Mutating a minibinder against a bacterial effector binding domain

The target was the effector binding domain of a bacterial transcription activator from the Bacteroidota/Chlorobiota group. Its binding site spanned helices, strands and loops, mixing aromatic side chains with charged ones.

Target sequence: MEVRIVQLNSQPALSISVTCTFAELGNKFGEIYSEIGAYIKSNSIKAAGYPFGIYHSFSPEKIELEAGIPVEAGAAGEGRIKTMQTYGGKAANGTFTGHYDKLKEAWQLFAKLVDDEKHELNGPCFEVYVTDPEEEPDSSKWITELYTPVK

Starting binder, 81 residues in four helices: QEDDSFGFRLSSYFDDHAANAILYIFLIYLLRKSKDMSYEELEEYVDRFLDRVAKEFDKEFADELREDLERVLERIKARKQ

Predicted structure:
């Protein structure tokens, strides 16, 4: 895996923010995406990118997760589904291809490479889930983009 | 369906294995904390994190993660000397 510096464009998105425990993370992702997916369908909103997860806090005390889906401009939220703009600006990026068992090694290597390059960290880490597992059953081909904002 | 984004179907992707992998994001947040904390404060911070992991998952996984976090702590210690 190589770490590269990229310039990201902000995009309109719909998201839900939750505070949860480590063990609850997987369930929260599922709940969030199911709720947003149903909302998008019911309101004929057009998705405009890949789903993402933003870790606003990742500490011993709590995880603050904002998970969402980029959408067409002008879409409105409802209830806990909020409109937001995805991160625009400079970020360190790593592309991971493969099964879940390798994703921990990917974050470990990504963290080391970001530290080795002495980038000043500037905001929450996030993931972008490029591959739809239902459309690609071969997990060796699943693509996950890793990001950390930098100055 | 065009209204059902990758995110809706992605929910089956986040099982216990994916959740375990996500905990390694802590490495980035540990590096961020290292700029503002003493080494002793960082050790305590890591111990609290691993205690939480042991309670929410199991001790075996927490011990595995500890080995990786200790390598990062050693890099930080060397930098602060």
């Amino acid at each position: 895996m190589e770490v590269r510096i990229v310039q990201l464009n902000s995009q309109p998105a719909l998201s839900i923010s939750v505070t949860c425990t480590f063990a609850e993370l997987g369930n929260k992702f599922g709940e969030i995406y199911s709720e947003i997916g149903a909302y998008i369908k019911s309101n004929s909103i057009k998705a405009a990118g890949y789903p993402f997860g933003i870790y606003h806090s990742f500490s011993p005390e709590k995880i603050e997760l904002e998970a969402g889906i980029p959408v067409e401009a002008g879409a409105a939220g409802e209830g806990r589904i909020k409109t937001m703009q995805t991160y625009g600006g400079k970020a360190a990026n790593g592309t991971f291809t493969g099964h879940y068992d390798k994703l921990k090694e990917a974050w470990q290597l990504f963290a080391k490479l970001v530290d080795d390059e002495k980038h000043e960290l500037n905001g929450p880490c996030f993931e972008v889930y490029v591959t739809d597992p239902e459309e690609e059953p071969d997990s060796s081909k699943w693509i996950t983009e890793l990001y950390t904002p930098v100055k | 369906q065009e209204d059902d984004s990758f995110g809706f179907r992605l929910s089956s992707y986040f099982d216990d294995h994916a959740a375990n992998a996500i905990l390694y994001i802590f490495l980035i947040y540990l590096l961020r904390k290292s700029k503002d904390m003493s080494y002793e404060e960082l050790e305590e911070y890591v111990d609290r994190f691993l205690d939480r992991v042991a309670k929410e998952f199991d001790k075996e996984f927490a011990d595995e993660l500890r080995e990786d976090l200790e390598r990062v702590l050693e890099r930080i210690k060397a930098r602060k000397q």

All structures and changes in binding described here came from computation, and none was checked by experiment. Each mutant of the binder was compared with the reference, the best design up to that point.

1. Leucine 10 to valine, in helix 1, was paired with arginine 32 to glutamine, in helix 2. The leucine touched target Tyr129 and Pro133, and the arginine hydrogen-bonded to the backbone of target Gly123. The mutant was inferior by the score. Glutamine kept that bond and added target Leu121, while the shorter valine lost Tyr129, a possible cost in this setting.

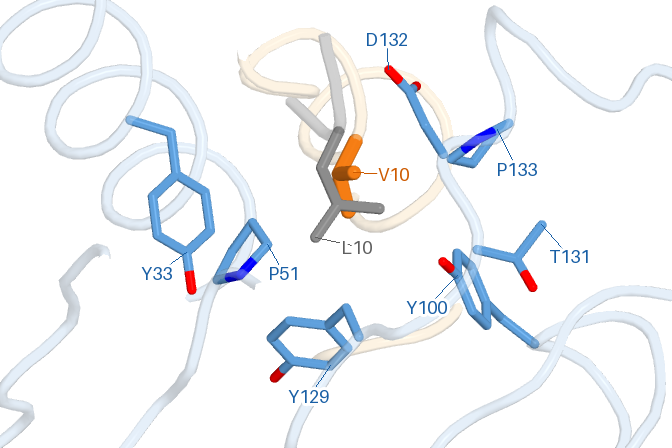
Leucine 10 to valine near target Tyr129 and Pro133, with the old side chain gray, the new one orange and target residues blue. The close-ups each come from a single predicted structure, whose polar contacts are dashed; some don't hold up in repeat predictions, and the text doesn't count them.

2. Tyrosine 13 to glutamate accompanied arginine 32 to glutamine. The tyrosine lay against target Tyr100, Pro133 and Trp142, and the arginine bonded to Gly123. The calculation disfavored the pair. Glutamate retained only Trp142, and a charged group probably suited this cluster of rings less well.

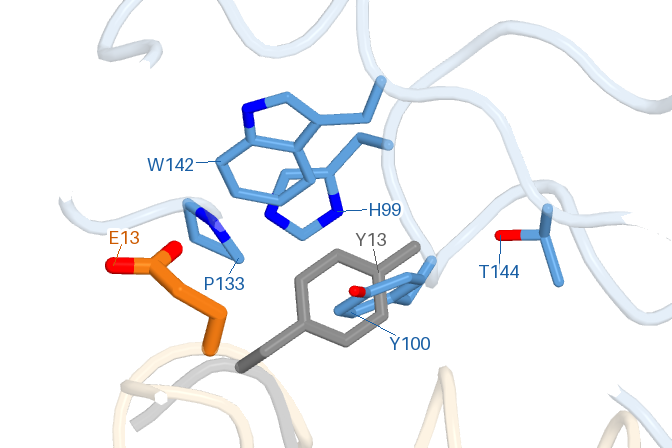
Tyrosine 13 to glutamate near target Tyr100, Pro133 and Trp142.

3. This mutant combined isoleucine 28 to leucine, arginine 32 to glutamine and arginine 52 to glycine. The isoleucine touched target Trp107, Ala111 and Cys125, and binder Arg32 bonded to Gly123. Binder Arg52, in helix 3, touched target Phe22 and bonded to the backbone of Pro60 and Glu61. The set was expected to hurt. Leucine traded Trp107 and Cys125 for other neighbors, glutamine bonded to target His119 instead, and glycine gave up arginine's bonds.

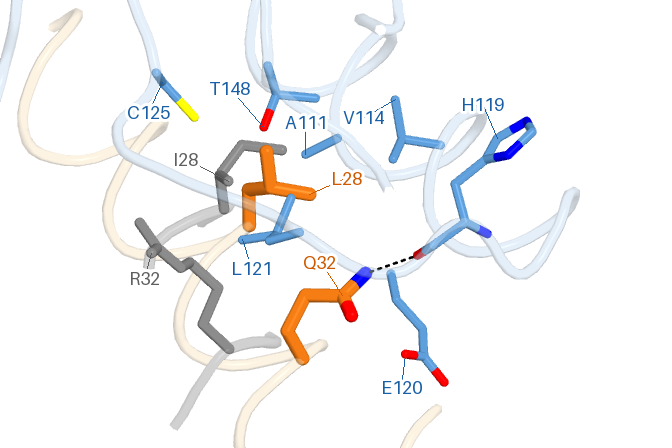
Isoleucine 28 to leucine and arginine 32 to glutamine near target Ala111, His119 and Leu121.

4. Histidine 17 to tyrosine came with lysine 33 to alanine, both in helix 2. The histidine touched target Tyr100, whereas the lysine had no stable partner. The score was essentially unchanged, and the reference stayed. Neither new residue held a lasting contact.

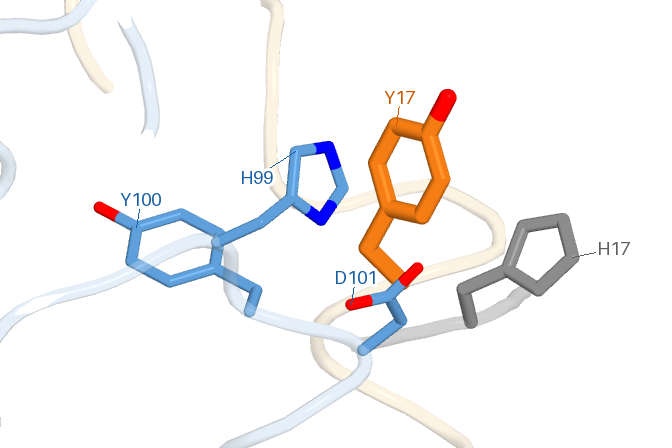
Histidine 17 to tyrosine near target His99, Tyr100 and Asp101.

5. Isoleucine 28 to leucine and arginine 52 to glycine were tested as a pair, replacing residues that met target Trp107 and the Pro60 loop, respectively. They were disfavored by the calculation. Leucine kept its neighbors and added target Phe110, Val114 and Leu121, but glycine touched nothing. The lost bonds, or glycine's poor helix propensity, may have outweighed the extra packing.

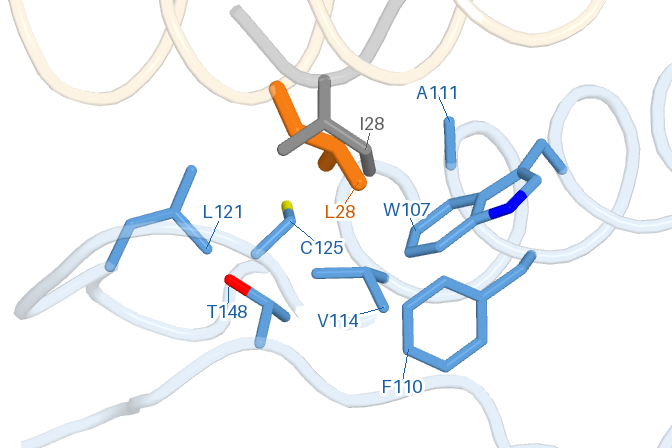
Isoleucine 28 to leucine among target Trp107, Phe110, Val114 and Leu121.

6. Phenylalanine 8 to glutamate and tyrosine 24 to methionine joined isoleucine 28 to leucine. The old residues touched target Ser34, Lys104 with Gln108, and the Trp107 patch, respectively. This mutant was far inferior by the score. No reliable complex emerged, so the cost of losing two aromatic rings could only be suspected.

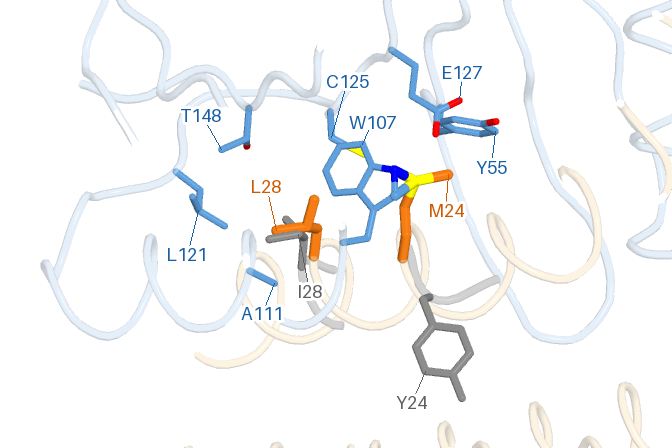
Isoleucine 28 to leucine and tyrosine 24 to methionine near target Tyr55, Trp107 and Ala111.

7. Isoleucine 28 to leucine was combined with arginine 32 to glutamine alone, at positions facing target Trp107 and Gly123. The pair was expected to hurt. The binder's placement was uncertain, leaving no contacts to explain why.

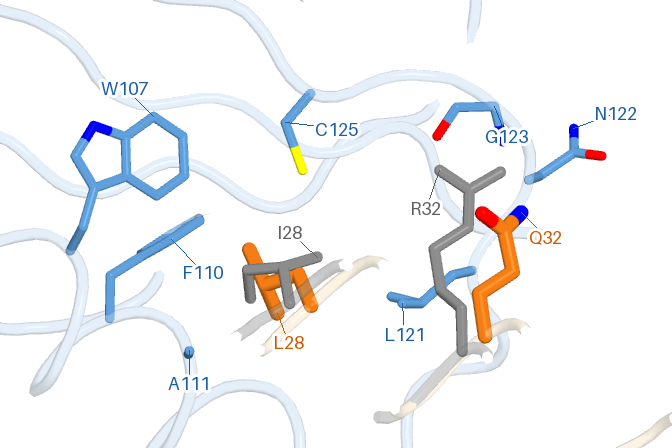
Isoleucine 28 to leucine and arginine 32 to glutamine near target Trp107, Leu121 and Gly123.

8. Isoleucine 25 to alanine, in helix 2, came with aspartate 68 to histidine, in helix 4. The isoleucine touched target Tyr55, Phe58, Trp107 and Cys125, and the aspartate hydrogen-bonded to target Gln108. The calculation strongly favored this mutant, which became the reference. Alanine kept Tyr55 and Trp107, and histidine rested against Gln108 without the bond. Binder Ile28 gained target Phe110, while binder Tyr29 lost its bonds to the target backbone. A smaller side chain may have let the helix settle better, though neither mutation was tested alone.

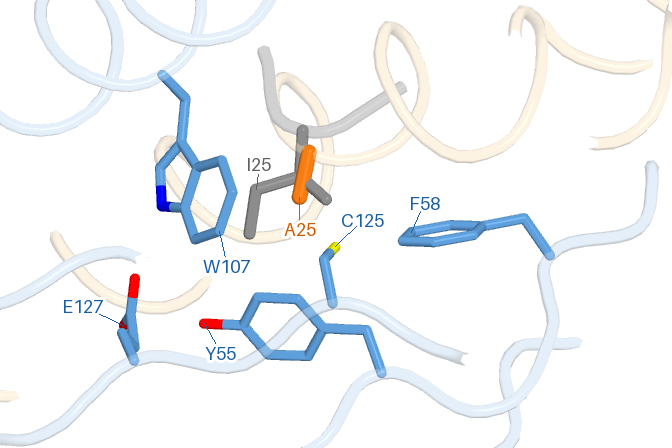
Isoleucine 25 to alanine near target Tyr55, Phe58 and Trp107.

9. Serine 11 to alanine was paired with histidine 17 to tyrosine. The serine sat against target Gly30, and the histidine now touched Tyr100 and Asp101. By the score, the result was much inferior, and its structure was unreliable. Mutant 4 had tolerated this tyrosine, which cast some suspicion on the alanine, although the reference had since changed.

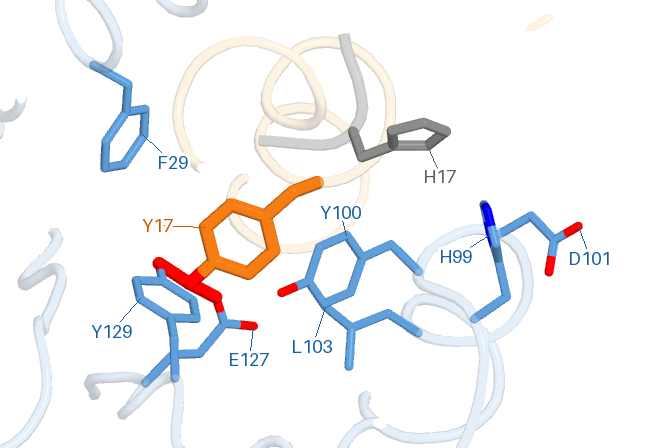
Histidine 17 to tyrosine near target Tyr100, Asp101 and Leu103.

10. Arginine 32 to glutamine was tried with valine 53 to leucine. The arginine touched target Leu121 and bonded to Gly123, and the valine, in helix 3, met target Phe22. The pair was expected to hurt greatly. Crowding by leucine was conceivable, but the model was too uncertain to show it.

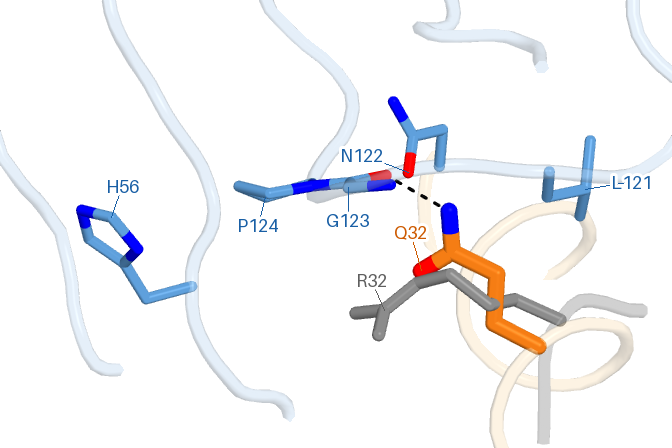
Arginine 32 to glutamine near target Leu121, Gly123 and Pro124.

11. Histidine 17 to tyrosine accompanied arginine 48 to alanine and glutamate 56 to threonine. The histidine lay beside target Tyr100, the arginine formed a salt bridge with Glu61, and the glutamate bonded to the backbone of Phe22. The calculation heavily disfavored them and could not place the binder reliably. Weaker polar anchoring of helix 3 was one possible cause.

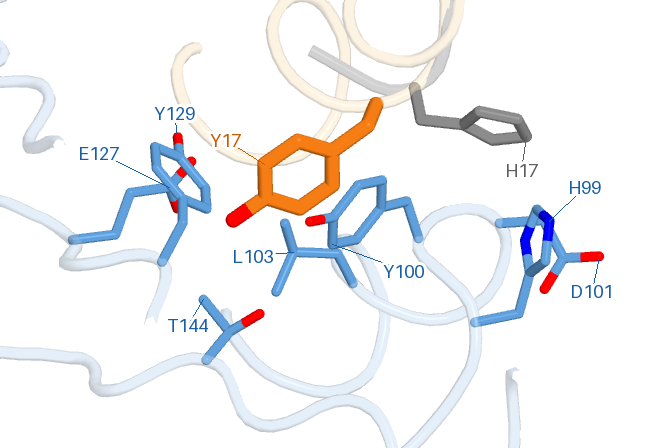
Histidine 17 to tyrosine, overlaid on the reference pose, near target His99, Tyr100 and Asp101.

12. Arginine 9 to glutamate came with tyrosine 45 to serine. The arginine formed a salt bridge with target Asp132 and touched Glu134. The tyrosine bonded to the backbone of target Phe58 and lay against Ser59 and Pro60. The mutant proved far inferior by the score. The binder shifted, glutamate had no lasting partner, and serine only grazed Pro60. Repulsion from the acidic loop plausibly contributed.

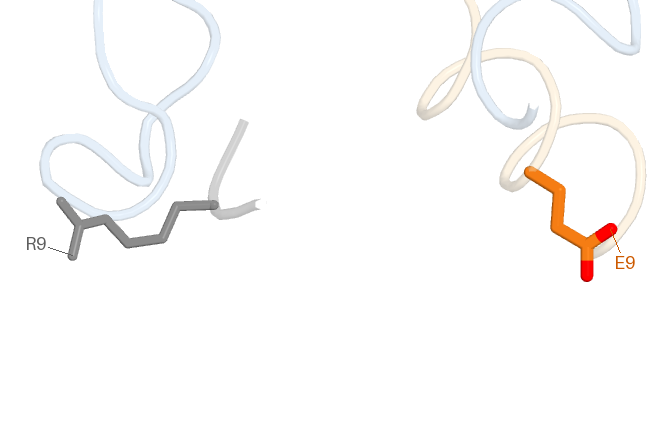
Arginine 9 to glutamate, with the old binder overlaid on the new pose and no target residue near enough to draw.

13. The next mutations were serine 11 to valine, aspartate 15 to isoleucine and phenylalanine 26 to tyrosine. The old residues touched target Gly30, Gly26 and Phe58, respectively. Together they were expected to hurt badly, and no dependable structure resulted. Branched side chains may have fitted poorly against the glycine-bearing target helix.

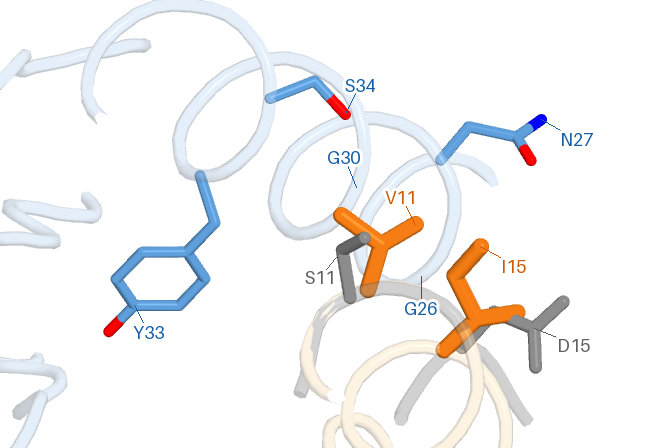
Serine 11 to valine and aspartate 15 to isoleucine near target Gly26, Asn27 and Gly30.

14. Phenylalanine 8 to leucine and arginine 9 to phenylalanine replaced the residues touching target Ser34 and pairing with Asp132. The calculation strongly disfavored this mutant and left its placement unresolved. As in mutant 12, removing a positive charge beside the acidic loop may have mattered.

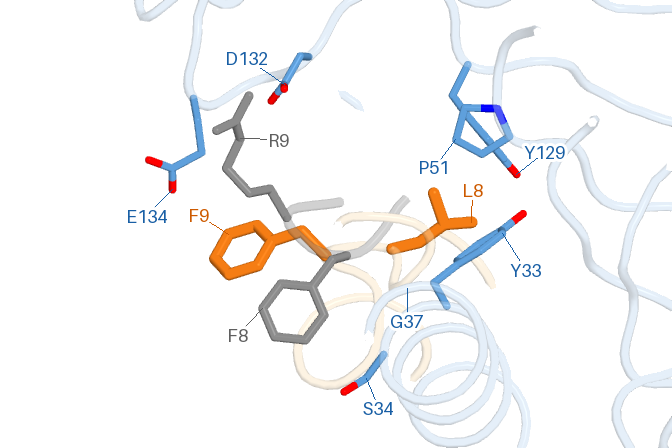
Arginine 9 to phenylalanine and phenylalanine 8 to leucine, overlaid on the reference pose, near target Ser34, Asp132 and Glu134.

15. Phenylalanine 14 to leucine was paired with aspartate 15 to glycine, in the loop after helix 1. The phenylalanine touched target Phe29, Tyr33, Tyr100 and Tyr129, and the aspartate touched Gly26. This mutant was superior by the score and became the reference. Leucine kept Tyr100 and Tyr129, glycine merely brushed Gly26, and binder Glu56 gained a backbone hydrogen bond with target Ala23. Less bulk or a more flexible turn may have eased the fit.

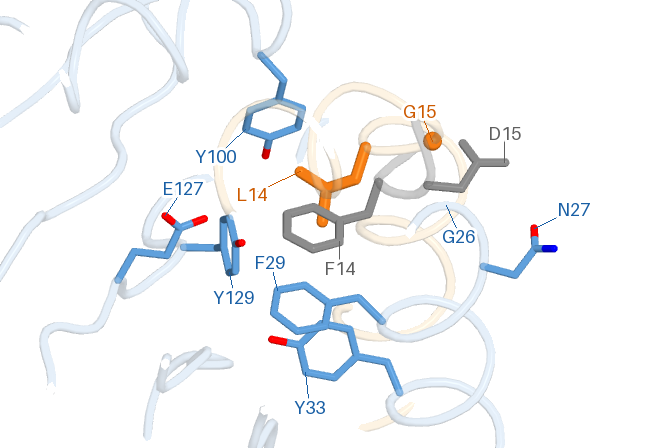
Phenylalanine 14 to leucine and aspartate 15 to glycine near target Gly26, Phe29, Tyr100 and Tyr129.

16. Phenylalanine 6 to histidine joined phenylalanine 26 to tyrosine and arginine 32 to valine. Binder Phe6 lay against target Tyr50, Pro51 and the stretch from Val130 to Asp132. The other two met target Phe58, and Leu121 with Gly123. The set was expected to hurt severely, and the complex was too uncertain to interpret. More polar rings may have suited their greasy neighbors poorly.

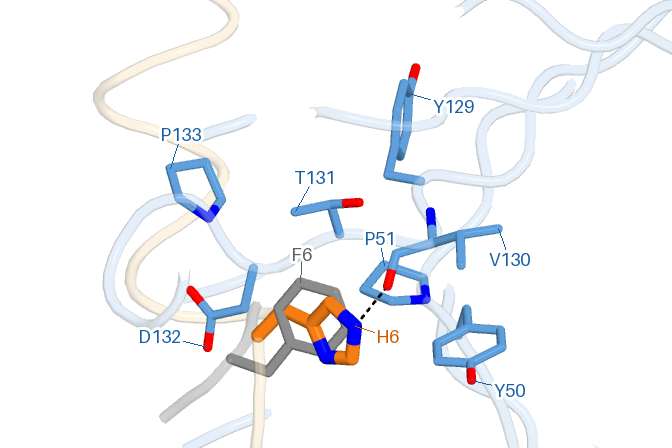
Phenylalanine 6 to histidine near target Tyr50, Pro51 and Val130.

17. Leucine 10 to valine and histidine 17 to phenylalanine came with tyrosine 29 to valine. The leucine now touched target Tyr33, Pro51, Tyr100 and Tyr129, the histidine Tyr100 and Asp101, and the tyrosine Ser57 and Phe58. The mutant was strongly disfavored by the calculation. Without a trustworthy structure, losing the ring beside Phe58 remained only a candidate explanation.

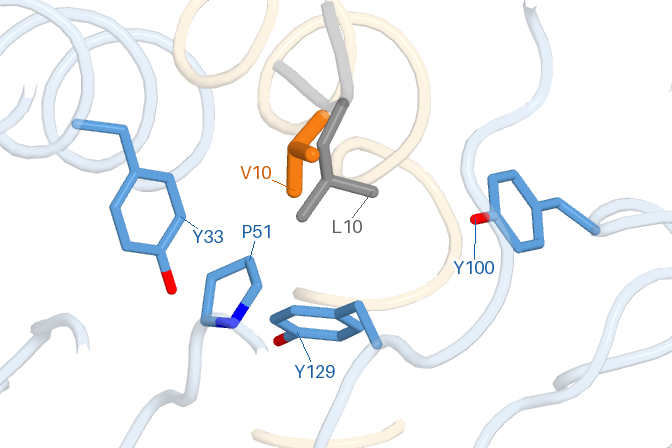
Leucine 10 to valine near target Tyr33, Pro51, Tyr100 and Tyr129.

18. Leucine 10 to valine and histidine 17 to tyrosine, both beside target Tyr100, were combined with isoleucine 22 to alanine. That isoleucine touched target Leu25, Phe29, Tyr55, Phe58, Ile63 and Leu65. The calculation favored the mutant, and it became the reference. Valine kept Tyr100 and Tyr129, tyrosine added His99, and alanine touched Phe22 and Tyr55. Binder Glu2 gained a salt bridge with target Lys41, and binder Asp3 a hydrogen bond with Ser34. Less bulk may again have helped helix 2 settle. The valine and tyrosine had both appeared in disfavored mutants, so their effects may have depended on context.

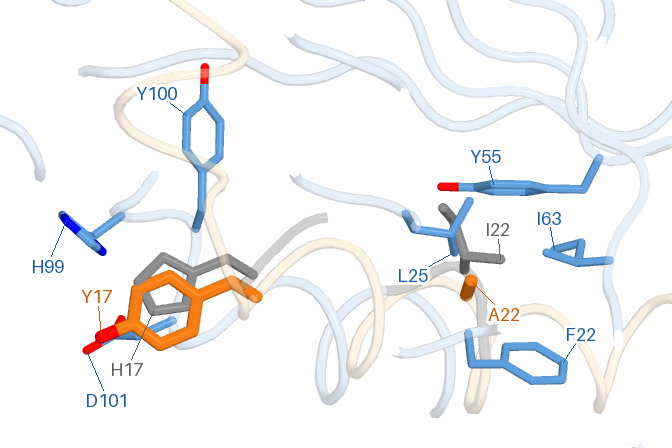
Isoleucine 22 to alanine and histidine 17 to tyrosine near target Phe22, Tyr55, His99 and Tyr100.

The best design was mutant 18, which also carried the mutations of mutants 8 and 15. It was far superior to the start by the score, and its interface was predicted with confidence.

Final sequence: QEDDSFGFRVSSYLGDYAANAALYAFLIYLLRKSKDMSYEELEEYVDRFLDRVAKEFDKEFADELREHLERVLERIKARKQ

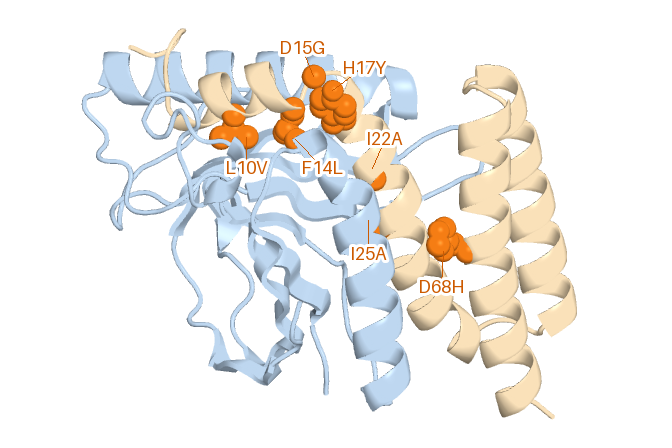
The final complex, with the target pale blue, the binder pale orange and side chains that differ from the start as orange spheres.

The predictions favored a binder whose helix 2 presented small side chains, Ala22 and Ala25, to target Phe22, Tyr55 and Trp107. Larger nonpolar residues flanked them, with binder Phe26 and Tyr29 on target Phe58 and binder Ile28 on Trp107 and Phe110. Around target Tyr100, they favored modest aliphatic residues at binder positions 10 and 14, rings at 13 and 17, and then glycine in the turn at 15. Binder Phe6 covered target Tyr50 and Pro51. At the edges, binder Arg9 paired with target Asp132, binder Arg32 bonded to the Gly123 backbone, and binder Tyr45, Arg48 and Arg52 met the Pro60 loop.

The predictions argued against acids at binder positions 9 and 13, branched residues facing target Gly26 and Gly30, leucine at 28, and removing the edge arginines. Because mutations always came in groups, each preference remained an inference. More contacts did not guarantee stronger predicted binding, and every favored mutant had made an interface side chain smaller.